Mutating an antibody Fv against YajA

The target is the YajA protein from Pseudomonadota, possibly a single domain of it: MKSKPTPEQVKAARIAAGLSLKEAADTFGYQLNSWQMKESAGKASRSLSIGEYEYLLLLANQHPEYKIVKK

The starting Fv, with heavy chain (HC) and light chain (LC) each numbered sequentially: VH: QVQLVQSGPEVKKPGASVKVSCKASGYNITKYSMSWVRQAPGQGLEWLGWIIPYNGNTNYAQKFQGRVTMTTDTSTSTASMELRSLRSDDTAVYYCARRQSPPYITTSALLNFALDPWGQGTLVTVSS VL: DIQMTQSPVSLSASVGDRVTITCRASQSIERVLNWYQQKPGRAPKLLIYYTDKLQTGGPSRFSGRGSETEFSLTISSLQPEDFATYYCQQYFGRRWTFGQGTKLEIK

A model of the two together, with the target as the first chain:
Amino acid sequence: MKSKPTPEQVKAARIAAGLSLKEAADTFGYQLNSWQMKESAGKASRSLSIGEYEYLLLLANQHPEYKIVKK
Amino acid sequence: QVQLVQSGPEVKKPGASVKVSCKASGYNITKYSMSWVRQAPGQGLEWLGWIIPYNGNTNYAQKFQGRVTMTTDTSTSTASMELRSLRSDDTAVYYCARRQSPPYITTSALLNFALDPWGQGTLVTVSS
Amino acid sequence: DIQMTQSPVSLSASVGDRVTITCRASQSIERVLNWYQQKPGRAPKLLIYYTDKLQTGGPSRFSGRGSETEFSLTISSLQPEDFATYYCQQYFGRRWTFGQGTKLEIK
Repeated sequence: MKSKPTPEQVKAARIAAGLSLKEAADTFGYQLNSWQMKESAGKASRSLSIGEYEYLLLLANQHPEYKIVKK
Repeated sequence: QVQLVQSGPEVKKPGASVKVSCKASGYNITKYSMSWVRQAPGQGLEWLGWIIPYNGNTNYAQKFQGRVTMTTDTSTSTASMELRSLRSDDTAVYYCARRQSPPYITTSALLNFALDPWGQGTLVTVSS
Repeated sequence: DIQMTQSPVSLSASVGDRVTITCRASQSIERVLNWYQQKPGRAPKLLIYYTDKLQTGGPSRFSGRGSETEFSLTISSLQPEDFATYYCQQYFGRRWTFGQGTKLEIK
């Protein structure tokens, strides 16, 4: 069973995908501060959804089952 | 102890291909990505790409797109890099180097994507 | 691709000197930068990862700092075994790059 990513996993995947914080927020339809909370380890931490994390892994070319290729 | 041992030196003519192998011991090759880095005589380090042995996913430097193929054989714990259409400026020492942390899709290890250890290097000479 | 520019390209120094080598990125890489040491005829050796974290077993005289686009490696008191070439390497995104290297020679 898949679980929601930790803030540390979100940050590592974003960096591996080559996205700035603002680029990640824009890509996933979040405000910048909302995205920052998904990478915060503190009490205000917010999780990225499982599906969103899967897409981030695809952007980073790190997904265990699938890859994205440009047309 | 983790070790990467590479195949011996190669001498090739322009237009040929070369395949350099890197045998891993002391760890499970499927758990860590492998990078290939080269160094021309008297020059700096140049990253060629990496492979994730678990799923075969690769990322290649733009300069080498279309000319390089990286593979793994988990049954022999061996990573390989093939460079095609060789030119004289491909003369270099080729290194394999393991990412120090596991793939981040399965790990809590944060942001340690450093390369350690390195293989001993394989000299590939391309001359007429 | 993100270009990494090191300076100086070469440097002469004496045992005991304090030495600083810099590395500039063409765009922000936050803090995802490594430093490697390479002696002639040898494979590179990891020295510092993630800007300022000393690799296990590394000498405490080495330190790193920086963020975004500007980074440096400092050797607080140069030892004879520190004469080598030093490379920075960024790992932001799918394509990694090295700086061109800084050769540190004995004066």

All structures and binding outcomes here are predicted from modeled complexes, not measured.

Round 1 combines HC p.Ile105Pro, HC p.Leu110His and LC p.Phe92Arg. HC Ile105 grazes target Tyr53, HC Leu110 rests against target Glu8, and LC Phe92 covers target Ile15, Gly18 and Leu19. The thing to know about this trio is that it greatly weakens the predicted interaction. No reliable complex emerges, so new contacts cannot be read. Putting a charge on the nonpolar patch under LC Phe92 may be costly, though the mutations cannot be judged separately.

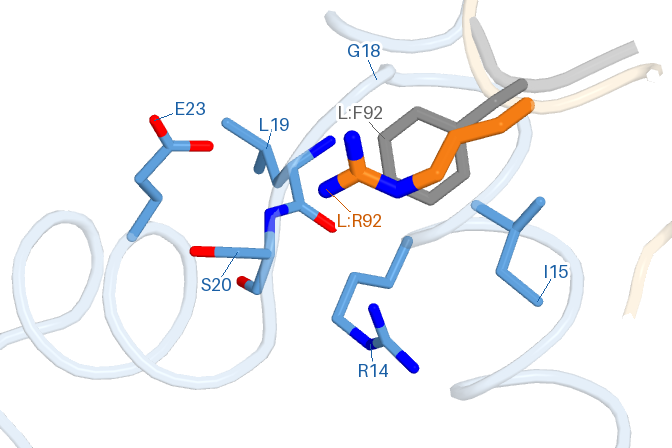
LC p.Phe92Arg near target Ile15, Gly18 and Leu19, with the old side chain gray, the new one orange and target residues blue. Here and below, any dashes link polar atoms that lie close in one sampled model; a bond that most other predictions lack is treated as absent in the text.

Round 2 pairs LC p.Tyr91Trp with LC p.Gly93Asp. The tyrosine only brushes target Ile15, while the glycine forms a backbone-to-backbone hydrogen bond with it. The pair makes predicted binding much weaker, and the variant's placement is uncertain. That bond needs a close approach, which a side chain at LC 93 or a larger ring nearby could obstruct.

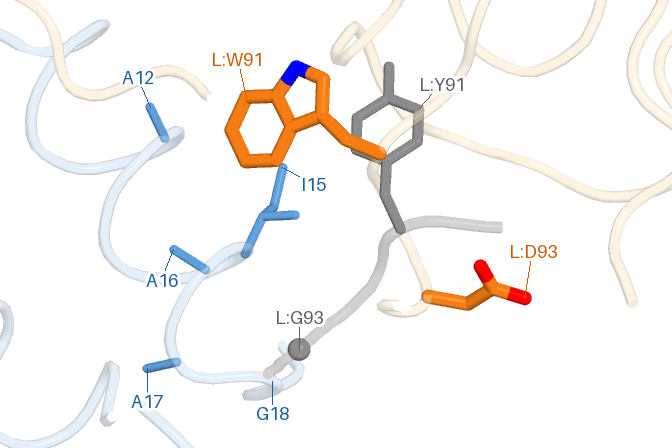
LC p.Tyr91Trp and LC p.Gly93Asp beside target Ala12, Ile15 and Ala16.

Round 3 brings HC p.Tyr104Asn, LC p.Phe92Tyr and LC p.Gly93Glu. HC Tyr104 lies against target Gln62, and the two LC residues meet the target around Ile15. Next to the current lead, still the starting design, this variant is predicted to bind far worse. It finds no dependable orientation. The added hydroxyl is a modest change, so losing the glycine or the HC ring may matter more.

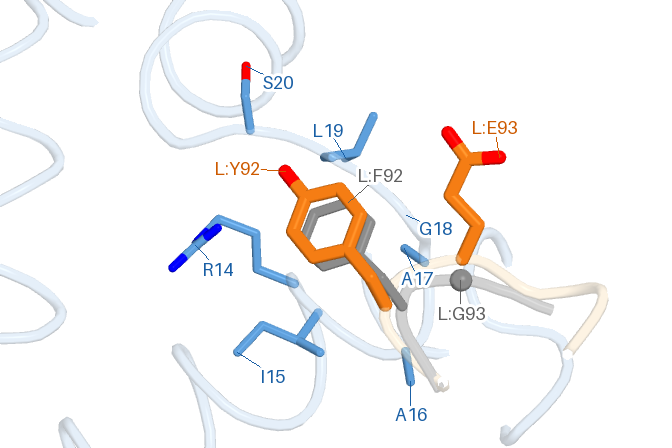
LC p.Phe92Tyr and LC p.Gly93Glu near target Ile15, Gly18 and Leu19, overlaid on the earlier design's pose.

Round 4 tries HC p.Tyr104Val, LC p.Glu30Pro and LC p.Tyr91Phe. The HC tyrosine touches target Gln62, the LC tyrosine skims target Ile15, and the glutamate forms a salt bridge with target Arg14. In this binder, the combination sharply reduces predicted binding and leaves the docking unresolved. Proline cannot make the salt bridge and may distort the loop, which is one plausible cause.

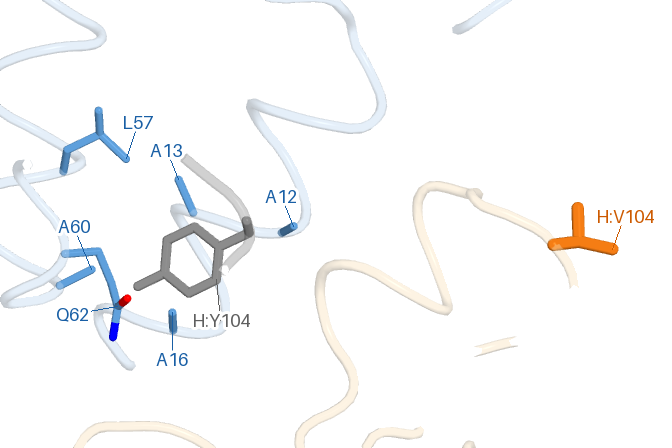
HC p.Tyr104Val near target Ala16, Ala60 and Gln62, overlaid on the earlier design's pose.

Round 5 makes HC p.Leu110Ser and HC p.Leu111Phe. These CDR-H3 leucines sit on a target helix, the first at Glu8 and the second at Lys11, Ala12 and Ile15. Our model estimates that binding stays about the same, and the lead is unchanged. The serine has no lasting contact, while the phenylalanine keeps target Lys11 and Ala12 but gives up Ile15. This edge seems fairly tolerant, unless the larger ring is compensating for the smaller serine.

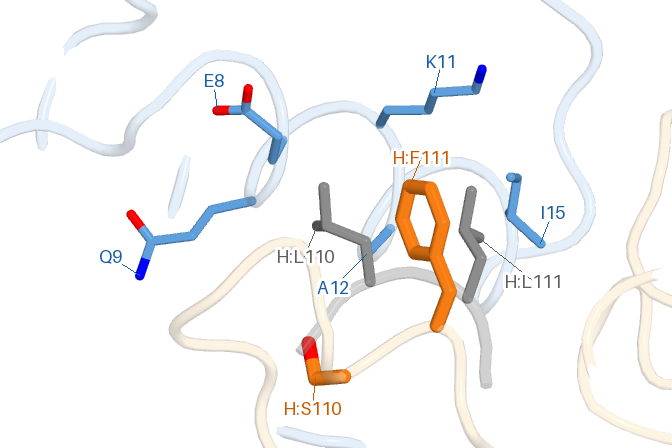
HC p.Leu110Ser and HC p.Leu111Phe along target Glu8, Lys11, Ala12 and Ile15.

Round 6 joins HC p.Asn55Ser to HC p.Phe113Tyr. The asparagine hydrogen-bonds to the backbone of target His63, and the phenylalanine lightly touches target Ala12 and Ala16. The thing to know about this pair is that it strengthens the predicted interaction, so both mutations enter the current lead. The serine trades the hydrogen bond for contact with target Pro64, and the tyrosine skims target Ala16 and Gln62. HC Asn57 gains a bond to the backbone of target Asn61, HC Asn59 settles against that residue, and LC Glu30 reaches target Ile15. A smaller residue at HC 55 may let CDR-H2 seat more closely, but either mutation could be responsible.

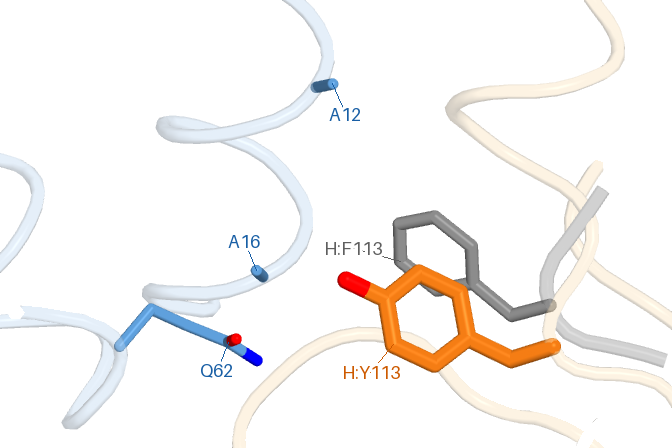
HC p.Phe113Tyr beside target Ala12, Ala16 and Gln62.

Round 7 introduces HC p.Ile52Tyr, HC p.Tyr113Gln and LC p.Gly93Pro. HC Ile52 leans on target Gln62, HC Tyr113 brushes target Ala16 and Gln62, and LC Gly93 bonds to the target Ile15 backbone. The set makes predicted binding weaker, and the binder shifts. The new tyrosine contacts target Asn61 and bonds to its backbone, the glutamine meets target Ala16, and the proline lands on target Glu23. HC Tyr54 gains hydrogen bonds to target Glu65 and Lys67, but HC Asn57 loses its hold on target Asn61. The gains apparently cannot replace that hold and the backbone bond at LC 93.

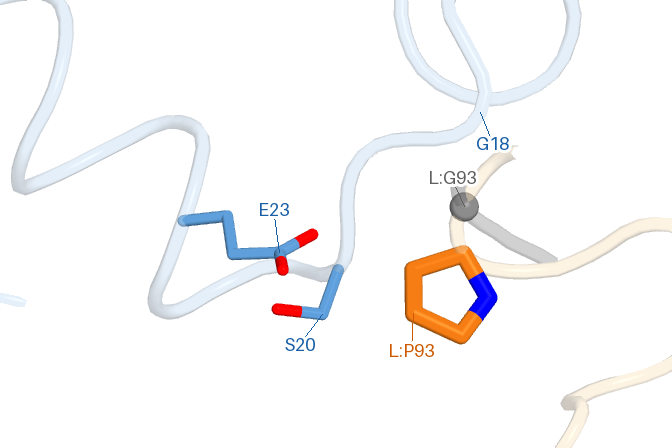
LC p.Gly93Pro near target Gly18, Ser20 and Glu23, with the old binder overlaid on the new pose.

Round 8 tests HC p.Ile52Asn and LC p.Val32Gly, whose original side chains press on target Gln62 and Ile15, respectively. Next to the current lead, the variant is expected to bind far worse, with no trustworthy arrangement of the complex. Both mutations remove branched nonpolar surface, probably loosening the fit in separate parts of the site.

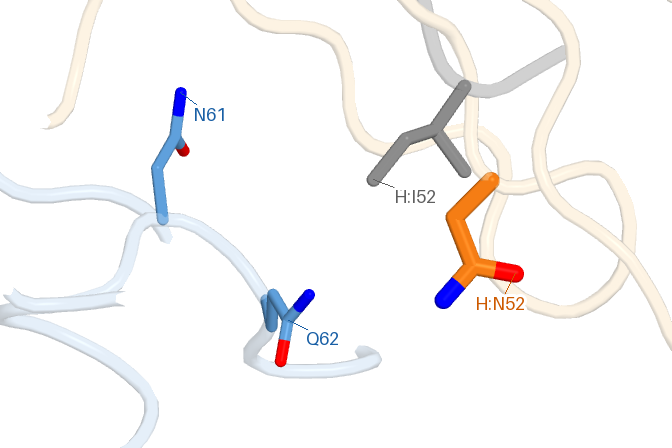
HC p.Ile52Asn beside target Asn61 and Gln62.

Round 9 combines HC p.Ser55Pro, HC p.Thr58Arg and LC p.Glu30Arg. The serine touches target Pro64, the threonine's backbone bonds to target Asn61, and the glutamate pairs with target Arg14 while contacting Ile15. In this binder, the mutations greatly reduce predicted binding, and no clear complex forms. An arginine at LC 30 would be expected to repel target Arg14, while proline could also reshape CDR-H2.

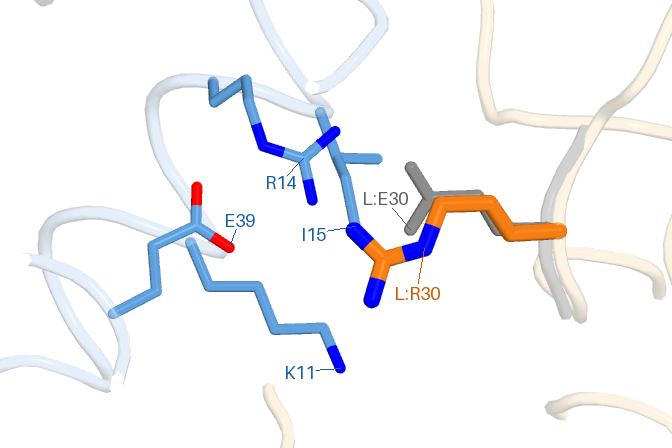
LC p.Glu30Arg near target Lys11, Arg14 and Ile15, overlaid on the earlier design's pose.

Round 10 makes HC p.Ile52Ala, HC p.Ser55Phe and LC p.Arg94Gly. The original residues contact target Gln62, Pro64 and Ala60, in that order. Our model estimates that binding drops steeply, and it cannot place the variant reliably. Alanine and glycine may leave gaps along this stretch of the target, while phenylalanine may crowd the space that serine occupies.

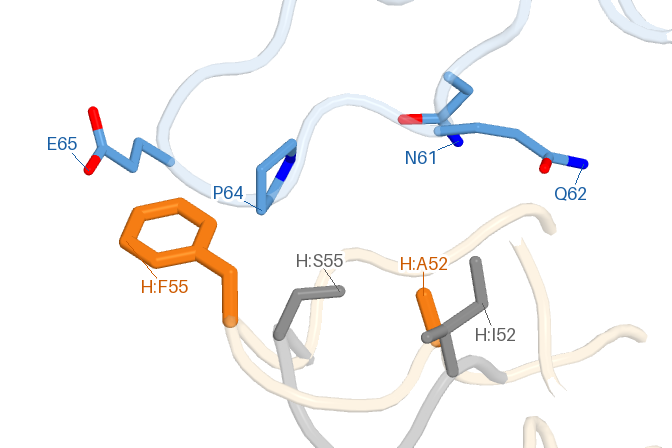
HC p.Ile52Ala and HC p.Ser55Phe near target Asn61, Gln62 and Pro64.

Round 11 brings HC p.Leu110His, LC p.Val32Gln and LC p.Phe92Asn. The leucine lies along target Glu8, Gln9 and Ala12 in the current lead, and the valine and phenylalanine both touch target Ile15. The thing to know about these mutations is that together they severely weaken the predicted interaction. The binding geometry is left uncertain. Polar amides are likely poor substitutes for the hydrophobic cover over target Ile15.

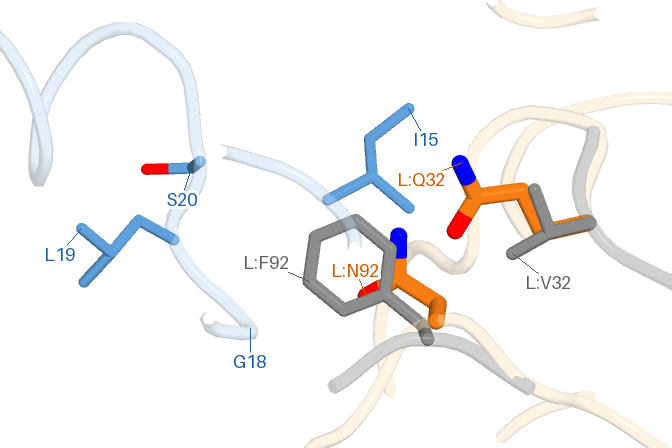
LC p.Val32Gln and LC p.Phe92Asn near target Ile15, Gly18 and Leu19, overlaid on the earlier design's pose.

Round 12 tries HC p.Thr107Ile, LC p.Phe92Met and LC p.Gly93Trp. The threonine has no persistent target contact, whereas the phenylalanine and glycine sit where the target helix ends, around Ile15. The combination makes predicted binding much weaker and yields no credible docking. Nonpolar character alone seems insufficient here, as methionine lacks the flat ring and tryptophan adds bulk where the backbones meet.

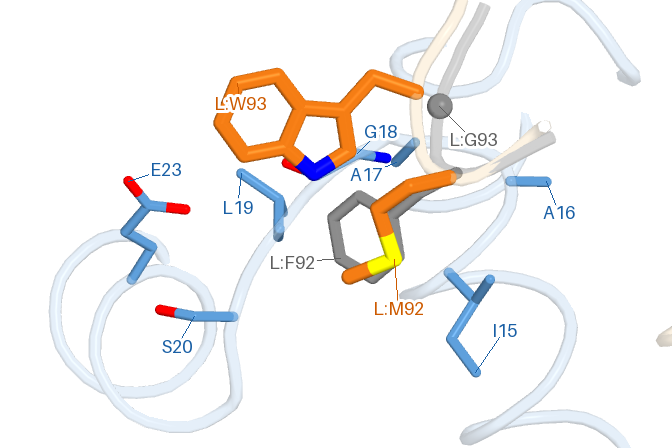
LC p.Phe92Met and LC p.Gly93Trp near target Ile15, Gly18 and Leu19, overlaid on the earlier design's pose.

Round 13 introduces HC p.Ile52Met, LC p.Glu30Trp and LC p.Tyr50Gln. The isoleucine contacts target Gln62, the glutamate engages target Arg14 and Ile15, and the tyrosine grazes target Lys11. Next to the current lead, this variant is modeled to bind far worse, and its position is unresolved. Losing the salt bridge is again a plausible cause, though flexible methionine may also fit less well than a branched residue.

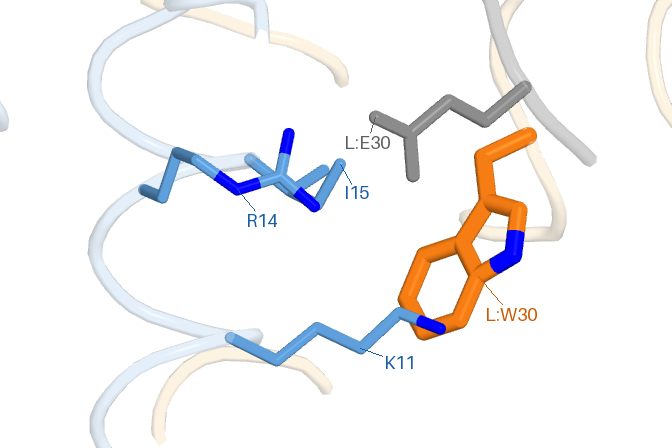
LC p.Glu30Trp beside target Lys11, Arg14 and Ile15.

Round 14 combines HC p.Ile52Leu, HC p.Ser101Ala and HC p.Pro103Gly. The isoleucine rests on target Gln62, and the two CDR-H3 residues have no sustained target contact. In this binder, the trio boosts predicted binding and is carried into the current lead. Leucine keeps the Gln62 contact, the alanine and glycine still make none, and LC Arg94 gains a hydrogen bond to the backbone of target Leu59. The contacts do not reveal which mutation helps; a subtle adjustment of CDR-H3 is one possibility.

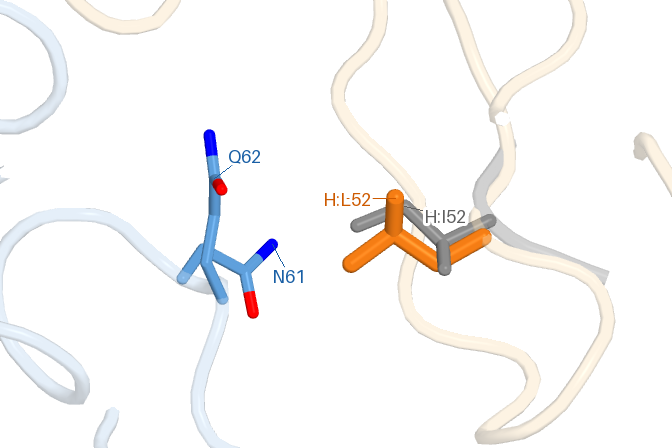
HC p.Ile52Leu beside target Asn61 and Gln62.

Round 15 pairs HC p.Leu111Gly with LC p.Arg94Glu. The leucine spans target Lys11, Ala12 and Ile15, and the arginine bonds to the target Leu59 backbone. Our model estimates that the pair diminishes binding. The glycine makes no lasting contact, the glutamate only brushes target Ala16 and Leu59, and HC Leu110 lets go of target Glu8 and Gln9. Likely reasons are that glutamate cannot donate a hydrogen bond to a backbone carbonyl and that glycine leaves the helix uncovered.

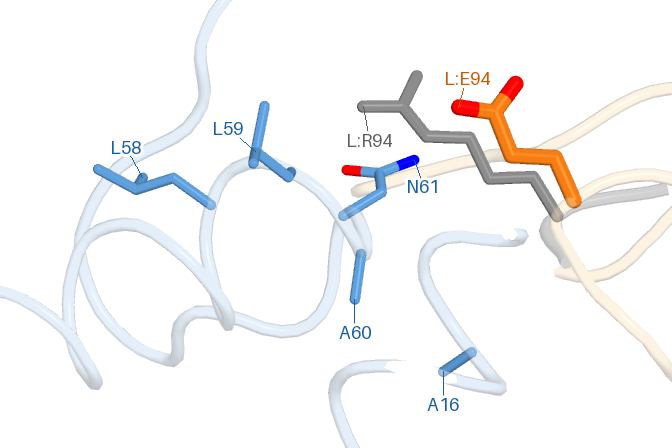
LC p.Arg94Glu near target Ala16, Leu59 and Ala60.

The best design overall comes from round 14 and carries HC p.Ile52Leu, p.Asn55Ser, p.Ser101Ala, p.Pro103Gly and p.Phe113Tyr with an unchanged LC. It is predicted to bind far better than the start, with a confidently modeled interface.

Its sequence is: VH: QVQLVQSGPEVKKPGASVKVSCKASGYNITKYSMSWVRQAPGQGLEWLGWILPYSGNTNYAQKFQGRVTMTTDTSTSTASMELRSLRSDDTAVYYCARRQAPGYITTSALLNYALDPWGQGTLVTVSS VL: DIQMTQSPVSLSASVGDRVTITCRASQSIERVLNWYQQKPGRAPKLLIYYTDKLQTGGPSRFSGRGSETEFSLTISSLQPEDFATYYCQQYFGRRWTFGQGTKLEIK

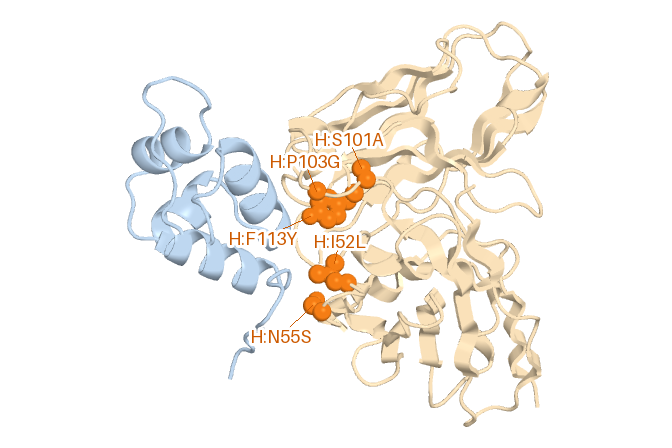
The final complex, with the target pale blue, the binder pale orange and the side chains that differ from the start shown as orange spheres.

The predictions favor a binder that holds both the target helix around Ile15 and the loop from Asn61 to Pro64, although no mutation is tested alone. At the helix, they favor nonpolar cover from LC Val32, LC Phe92 and HC Leu111, where phenylalanine also appears tolerated. They favor glycine at LC 93 for the backbone bond and an acid at LC 30 opposite target Arg14. HC Leu110 seems less essential.

At the loop, the favored design bonds to target Asn61 through HC Asn57, HC Asn59 and the HC Thr58 backbone, with HC Asn57 also reaching the target His63 backbone. Target Gln62 meets a branched aliphatic residue at HC 52 and a hydrogen-bonding tyrosine at HC 113. A small serine at HC 55 faces target Pro64, and LC Arg94 bonds to the nearby target Leu59 backbone. The predictions argue against replacing LC Phe92 or Gly93, removing the LC 30 charge, stripping nonpolar side chains from around target Ile15, or moving far from leucine and isoleucine at HC 52.